Mutating a nanobody against a Pseudomonas lysozyme inhibitor domain

How does a binder grip a surface where charged and greasy side chains lie side by side? This site on the C-type lysozyme inhibitor domain-containing protein from Pseudomonas is made mostly of strands, with aspartates, a glutamate, a lysine and an arginine among leucines, isoleucines and a tyrosine. Covering nonpolar groups is generally favorable, but stripping water from a charge is costly unless the binder offers it a partner.

The target sequence is: MRLYGVTLTLLALLGGCVSQPGGAPWTHWVCDGDIDLHWRHVDGAADQVEVRLEATERVYQLNRQEVGSGTFYTDGQLAFHSKGKQGLVYWAQTDELIGRGCKAPGK

The starting binder, a nanobody of 117 residues, is: QWQLVESGGGLVQAGGSLRLSCTASGFTVSTYTIGWYRQTAGNEREWVAFITASGRIKYADSVKGRFTISRDNAKNTVYLQMNSLKPEDTAVYYCAADRPREFTESWGQGTPVTVSS

In silico complex, binder last:
């Protein structure tokens, strides 16, 4: 009777060891004026990205919205838009620019 | 209709100065990010400077210390003061207003600048 309980516990521990790796790697972009941003797609949420601004600890979780051109993500506070080869980040409530011309560092 | 008109371009000797103007109609320059760009034949437009609605200013490394962007809200105009001009500053200069809610930009027609050696 106790041997079966130990077997089940061992199987549960092995199942726990098969956990998935951490999130996707961060993409680093630099905007005009040497403004850094980092972003990544969220695992299991194909229409969601995470964004970090400069060296801040805050991570913004943004949802994709359908737009006429480019790819647009927002949480109603931060907006992240890509059109053509460049990204644009701004405060959605005021349209205040955070960064433009955001792309992978050229060197 | 949103319009941006650049002026103040011309021919200047190296080491000289020019002031470019970008005058807007149909919108208020202080509520948008206004940028200066330049383009030489066969090349992509290069960002030069911007001023945001809140007054944040940024410059490309190639012009820092030589160029100054400013805004006169009473004239609905953004300026680019270009000092210590070099032959590599020769280009057509454009101003643009970012329109993030429309997912586009509005551009002027450009003003040519030639810096002779």
């Amino acid at each position: 009777m106790r041997l079966y309980g130990v077997t089940l516990t061992l199987l549960a521990l092995l199942g726990g060891c098969v956990s998935q790796p951490g999130g996707a790697p961060w993409t680093h972009w630099v905007c005009d004026g040497d403004i850094d941003l980092h972003w990544r797609h969220v695992d299991g949420a194909a229409d969601q990205v995470e964004v970090r601004l400069e060296a801040t600890e805050r991570v913004y979780q943004l949802n994709r919205q359908e737009v006429g051109s480019g790819t647009f993500y927002t949480d109603g506070q931060l907006a992240f838009h890509s059109k053509g080869k460049q990204g644009l980040v701004y405060w959605a409530q005021t349209d205040e620019l955070i960064g433009r011309g955001c792309k992978a560092p050229g060197k | 209709q949103w319009q941006l008109v650049e002026s103040g371009g011309g021919l200047v000797q190296a080491g000289g100065s020019l002031r470019l103007s970008c005058t807007a109609s149909g919108f208020t320059v202080s509520t948008y990010t206004i940028g200066w760009y330049r383009q030489t034949a066969g090349n992509e437009r290069e960002w030069v400077a911007f001023i945001t609605a809140s007054g944040r200013i940024k410059y490309a490394d190639s012009v820092k210390g030589r160029f100054t962007i400013s805004r006169d809200n009473a004239k609905n105009t953004v300026y680019l003061q270009m000092n210590s001009l070099k032959p590599e500053d020769t280009a057509v200069y454009y101003c643009a207003a970012d329109r993030p809610r429309e997912f586009t930009e509005s551009w002027g027609q450009g003003t040519p600048v030639t810096v002779s050696s």

Every structure and every effect on binding here is a prediction model's best guess, and none has been measured. Numbering runs sequentially along each chain, without an antibody scheme, and residues belong to the binder unless marked as the target's. Each mutant is compared with the parent sequence, meaning the best design so far.

Our model suggests that K to R at position 58, in CDR2, hinders recognition of the target. K58 rests against target G33 and I35. Arginine keeps the contact with target I35 and hydrogen bonds to the backbone of target G33, but F50 loses its contact with target D32. The new bond may not repay the disturbed packing, and lysine stays.

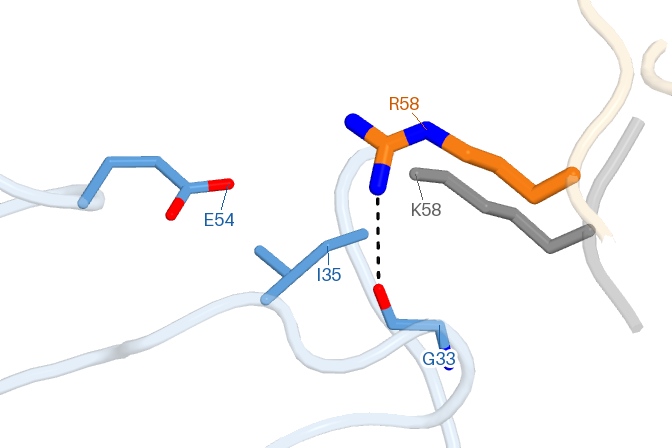
K to R at position 58, with the old side chain gray, the new one orange, and target G33, I35 and E54 blue. Dashes in these pictures mark polar contacts in a single prediction; some don't hold up in repeat predictions, and the text doesn't count them.

With F to V at position 50, in CDR2, predicted affinity sinks far below that of the parent sequence. The phenyl ring lies against target D32 and L97, whereas the valine mutant cannot be placed on the target with any confidence. Valine is presumably too small to stand in for the ring, so F50 stays.

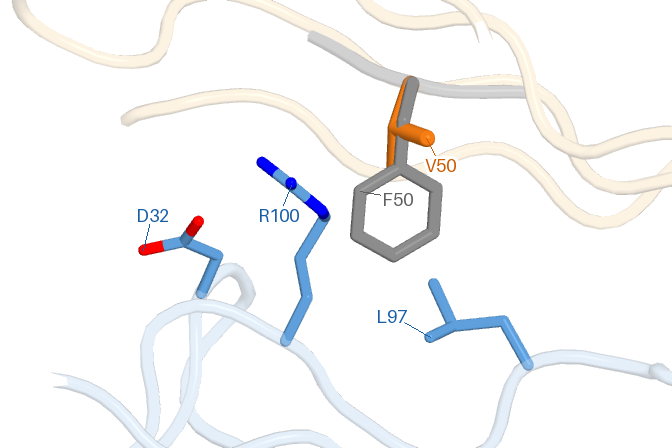
F to V at position 50, laid onto the parent's pose, with target D32, L97 and R100.

Per the model, D to S at position 98, in CDR3, probably impairs recognition severely. D98 lies along target R100 and forms a salt bridge with it. Serine offers only a hydrogen bond, and the binder's P100 also loses contact with target D95. Serine may be too short to engage the arginine while leaving the loop well seated. The mutation is dropped.

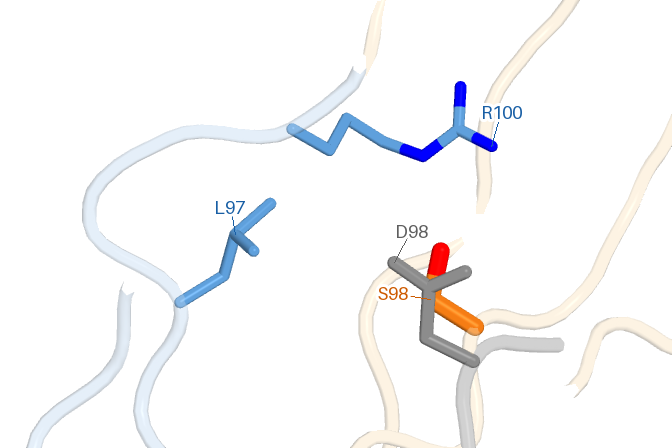
D to S at position 98, with target L97 and R100.

The model suggests that T to Q at position 104, in CDR3, leaves affinity lower than before. Neither side chain touches the target consistently, so the contacts do not explain the loss. Threonine stays.

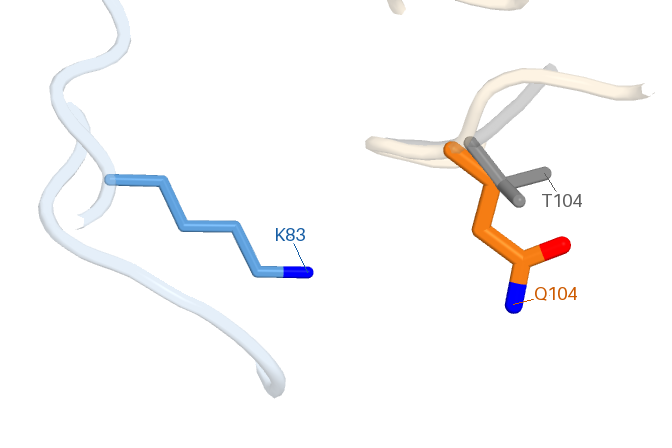
T to Q at position 104, with target K83.

With A to I at position 53, in CDR2, the modelled interaction benefits. Alanine only grazes target E96, while isoleucine reaches target D95, and framework Y37 gains packing against target R100. Even a charged residue has carbon atoms to lean on, and the larger side chain plausibly uses them. This mutant becomes the parent sequence.

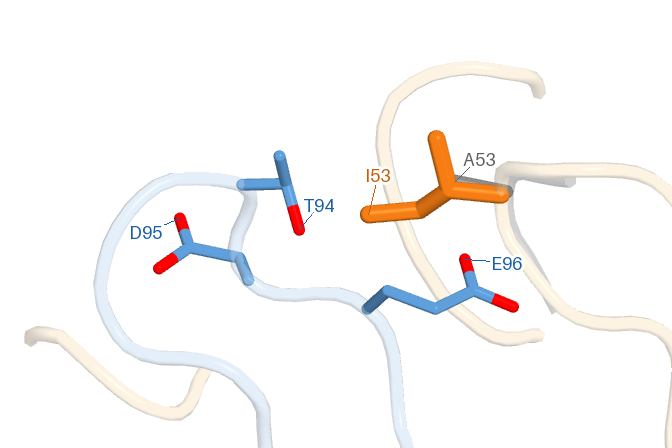
A to I at position 53, with target T94, D95 and E96.

Following P to V at position 100, in CDR3, the complex shows improved predicted binding. Proline sits against target Y90 and D95, and valine keeps those contacts while adding target L88. Fuller coverage of this partly nonpolar patch is a likely reason, though releasing the backbone from proline's ring could also help. V100 is carried forward.

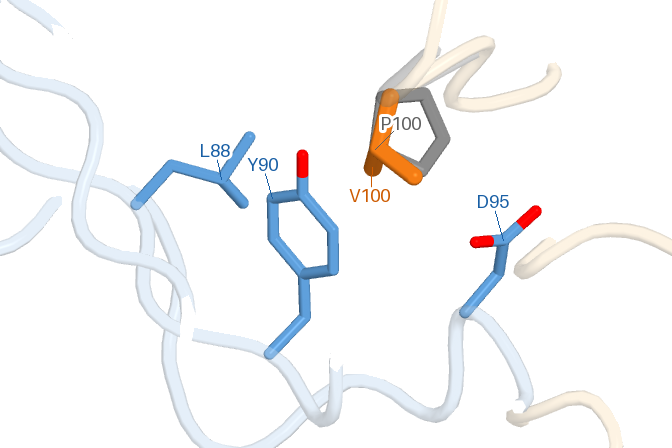
P to V at position 100, with target L88, Y90 and D95.

Our model suggests that T to S at position 104 has little effect on recognition. Serine keeps the hydroxyl and sheds a methyl group, and neither residue has a lasting target contact. The parent sequence is unchanged.

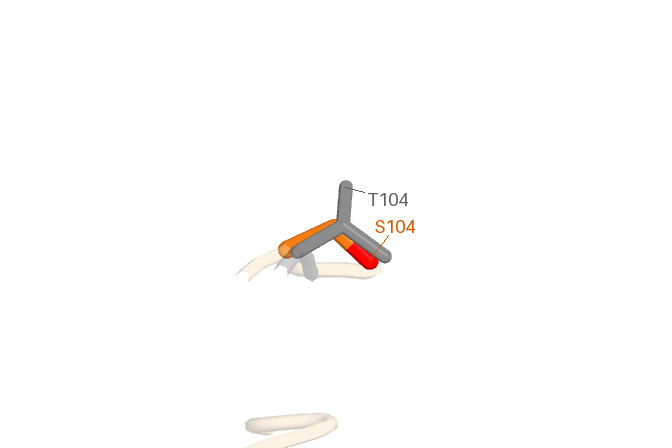
T to S at position 104, with no target residue near enough to draw.

With F to P at position 50, affinity is expected to fall far below that of the parent sequence. In this parent the ring touches target L97 and R100, and proline holds on to neither. T52 also loses target L97, and I53 loses its backbone hydrogen bond to target E96. A new hydrogen bond from K58 to the backbone of target G33 and new packing of E105 on target R100 do not compensate. Together with the valine result, this suggests that the ring's bulk helps seat CDR2. F50 is retained.

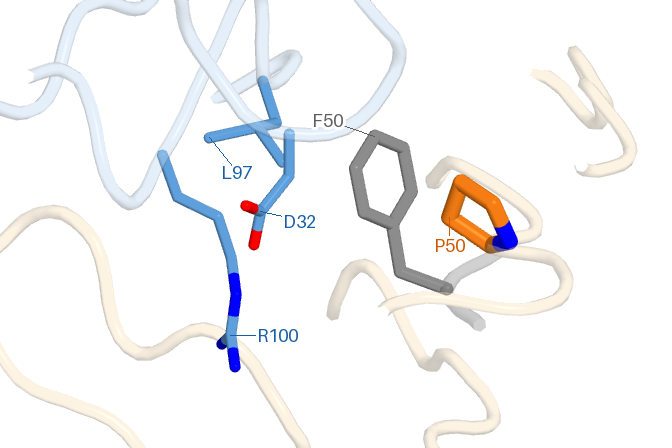
F to P at position 50, with target D32, L97 and R100.

Per the model, E to L at position 105, in CDR3, probably enhances recognition. Glutamate forms a salt bridge with target R100, and leucine lies against that arginine instead. Elsewhere F103 gains target S82 and K83, and T52 shifts its packing from target L97 to target E96. Y37 loses a hydrogen bond to target R100, and R56 a salt bridge with target E96. Since D98 already pairs with the arginine, nonpolar cover may be worth more than another acid, although the wider rearrangement could contribute. L105 joins the parent sequence.

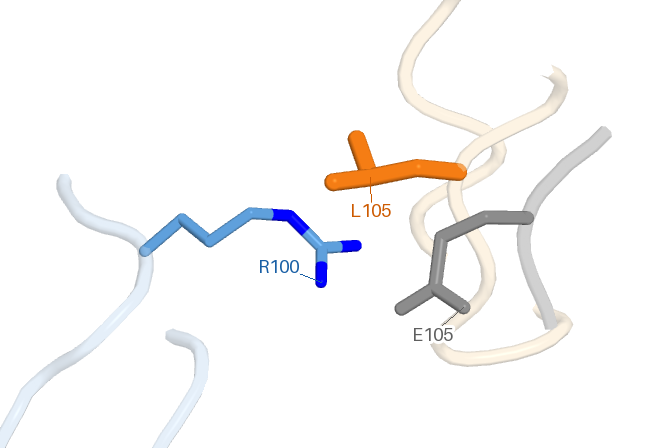
E to L at position 105, with target R100.

The model suggests that T to I at position 52, in CDR2, leaves affinity much lower than before. Threonine both touches target E96 and hydrogen bonds to it, while isoleucine can only touch it. R56 also loses its hydrogen bonds to the backbone of target L97 and I98, and K58 slips off target G33. The hydroxyl appears to support a wider polar network, which the extra bulk may also disturb. T52 stays.

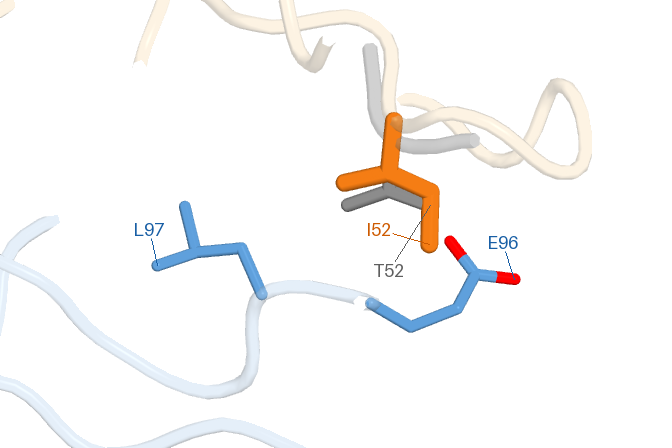
T to I at position 52, with target E96 and L97.

With S to N at position 54, in CDR2, the predicted interaction is essentially unaffected. Serine hydrogen bonds to target E96 through both backbone and side chain. Asparagine keeps the backbone bond and replaces the other with packing, apparently an even trade. The parent sequence keeps serine.

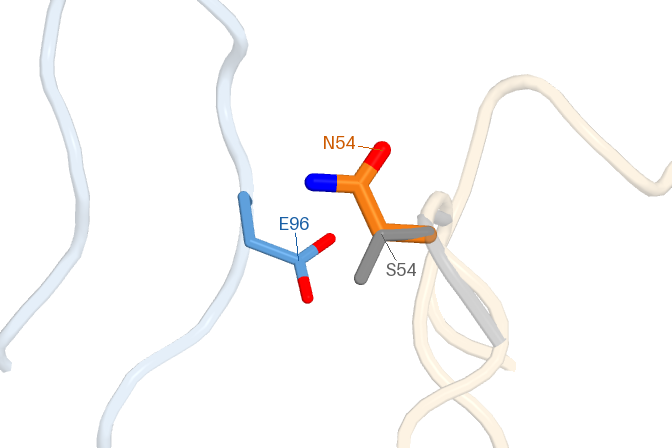
S to N at position 54, with target E96.

Following D to P at position 98, the complex shows greatly impaired predicted binding. Aspartate pairs with target R100, but the proline mutant yields no reliable placement from which to read contacts. Proline has no polar side chain for the arginine and restricts the backbone, and either could be responsible. The mutation is discarded.

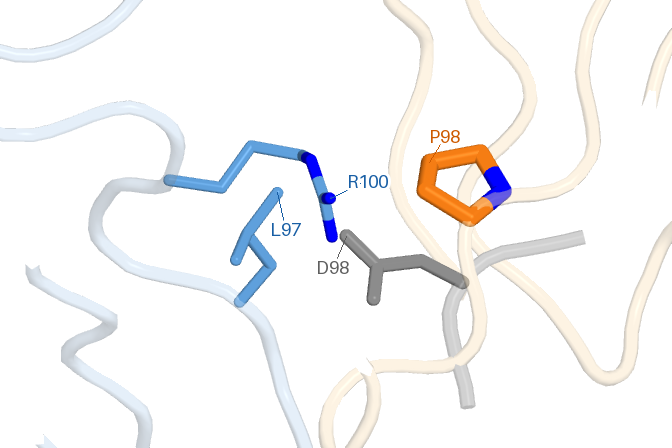
D to P at position 98, with target L97 and R100.

Our model suggests that D to N at position 98 hardly affects recognition. The salt bridge with target R100 becomes a hydrogen bond. Meanwhile K64 gains a salt bridge with target D34, V100 loses target L88, and F103 moves from target S82 and K83 to target V67 and F72. A negative charge therefore seems dispensable here. Serine also hydrogen bonds yet fares badly, which points to side chain length, though that comparison involves an earlier parent. D98 stays.

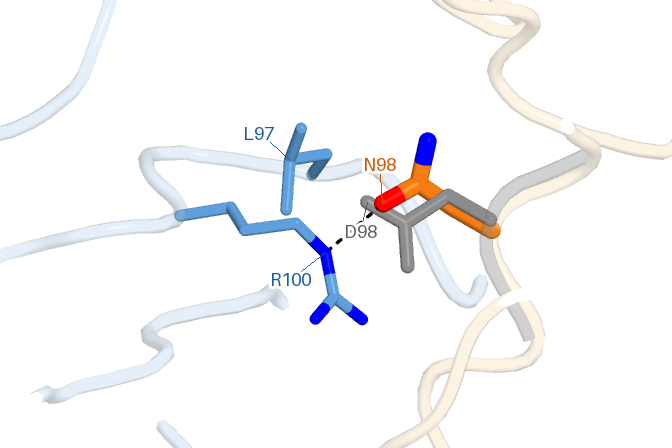
D to N at position 98, with target L97 and R100.

With D to E at position 98, computed affinity stays about level with that of the parent sequence. Glutamate preserves the packing and salt bridge with target R100. Y37 and F50 gain contact with that arginine as L105 loses it, and T52 loses its packing on target E96. The longer acid seems to redistribute contacts without net gain, and it is not adopted.

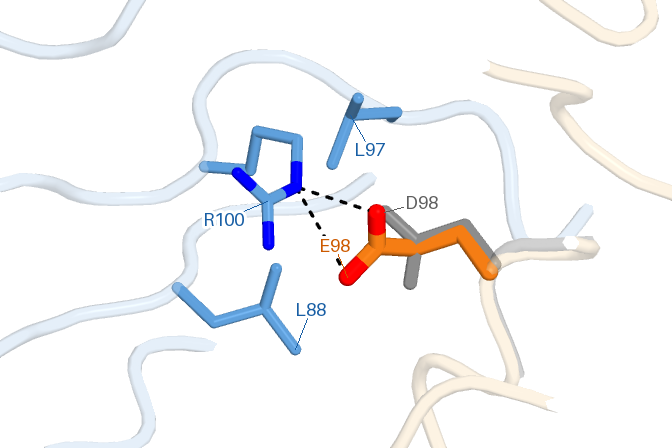
D to E at position 98, with target L88, L97 and R100.

Per the model, Y to H at position 59, in CDR2, probably leaves recognition intact. Tyrosine just brushes target G33 and histidine makes no persistent contact, so there is presumably little to lose. The parent sequence keeps Y59.

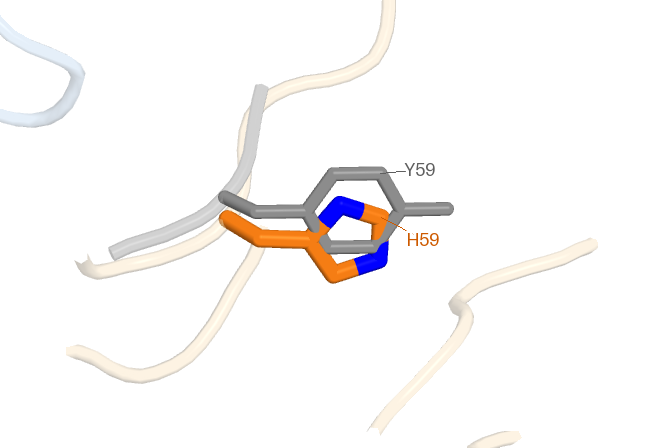
Y to H at position 59, with no target residue close enough to show.

The model suggests that T to Q at position 104, made in the current parent sequence, leaves affinity about where it was. Both residues only skim target R100, and threonine stays. The same mutation is unfavorable in the starting sequence, so its effect may depend on the surrounding residues, though the contacts do not show how.

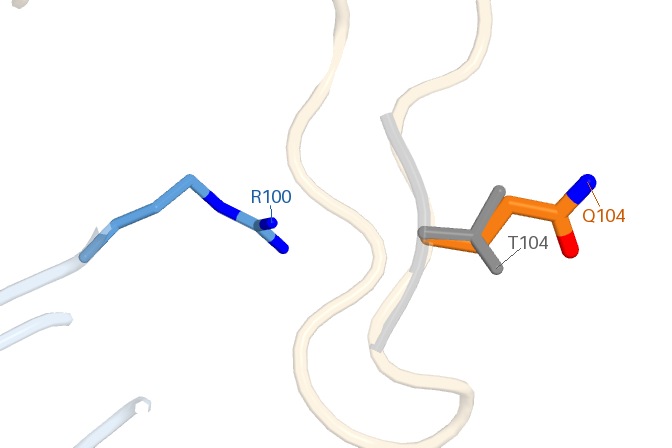
T to Q at position 104, with target R100.

The best design overall combines A to I at position 53, P to V at position 100 and E to L at position 105. It is predicted to bind far better than the starting nanobody, and its interface is modelled with confidence.

Its sequence is: QWQLVESGGGLVQAGGSLRLSCTASGFTVSTYTIGWYRQTAGNEREWVAFITISGRIKYADSVKGRFTISRDNAKNTVYLQMNSLKPEDTAVYYCAADRVREFTLSWGQGTPVTVSS

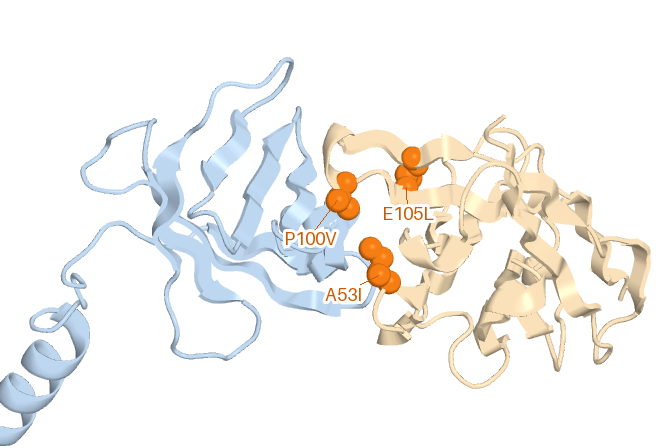
The whole final complex, with the target pale blue, the binder pale orange, and the changed side chains I53, V100 and L105 as orange spheres.

For this target, the predictions favor a binder that keeps its polar anchors and extends nonpolar packing around them. In CDR2, that means a large ring at position 50 against target L97, a small hydroxyl side chain at 52 for target E96, and isoleucine at 53 against target D95. R56 bonds to the target's backbone nearby, and lysine is preferred to arginine at 58. In CDR3, they favor valine at 100 over target L88, Y90 and D95, with R101 pairing with target D95 and F103 lying along the target's strands, though those last two are untested by mutation. Target R100 is best met by leucine at 105 and a polar side chain of sufficient reach at 98, where aspartate, asparagine and glutamate do about equally well.

Positions 54 and 59 tolerate the mutations tried, and those at 104 bring no gain. The changes to avoid, according to the predictions, are replacing the ring at 50 with a small side chain, trading the hydroxyl at 52 for nonpolar bulk, and putting serine or proline at 98.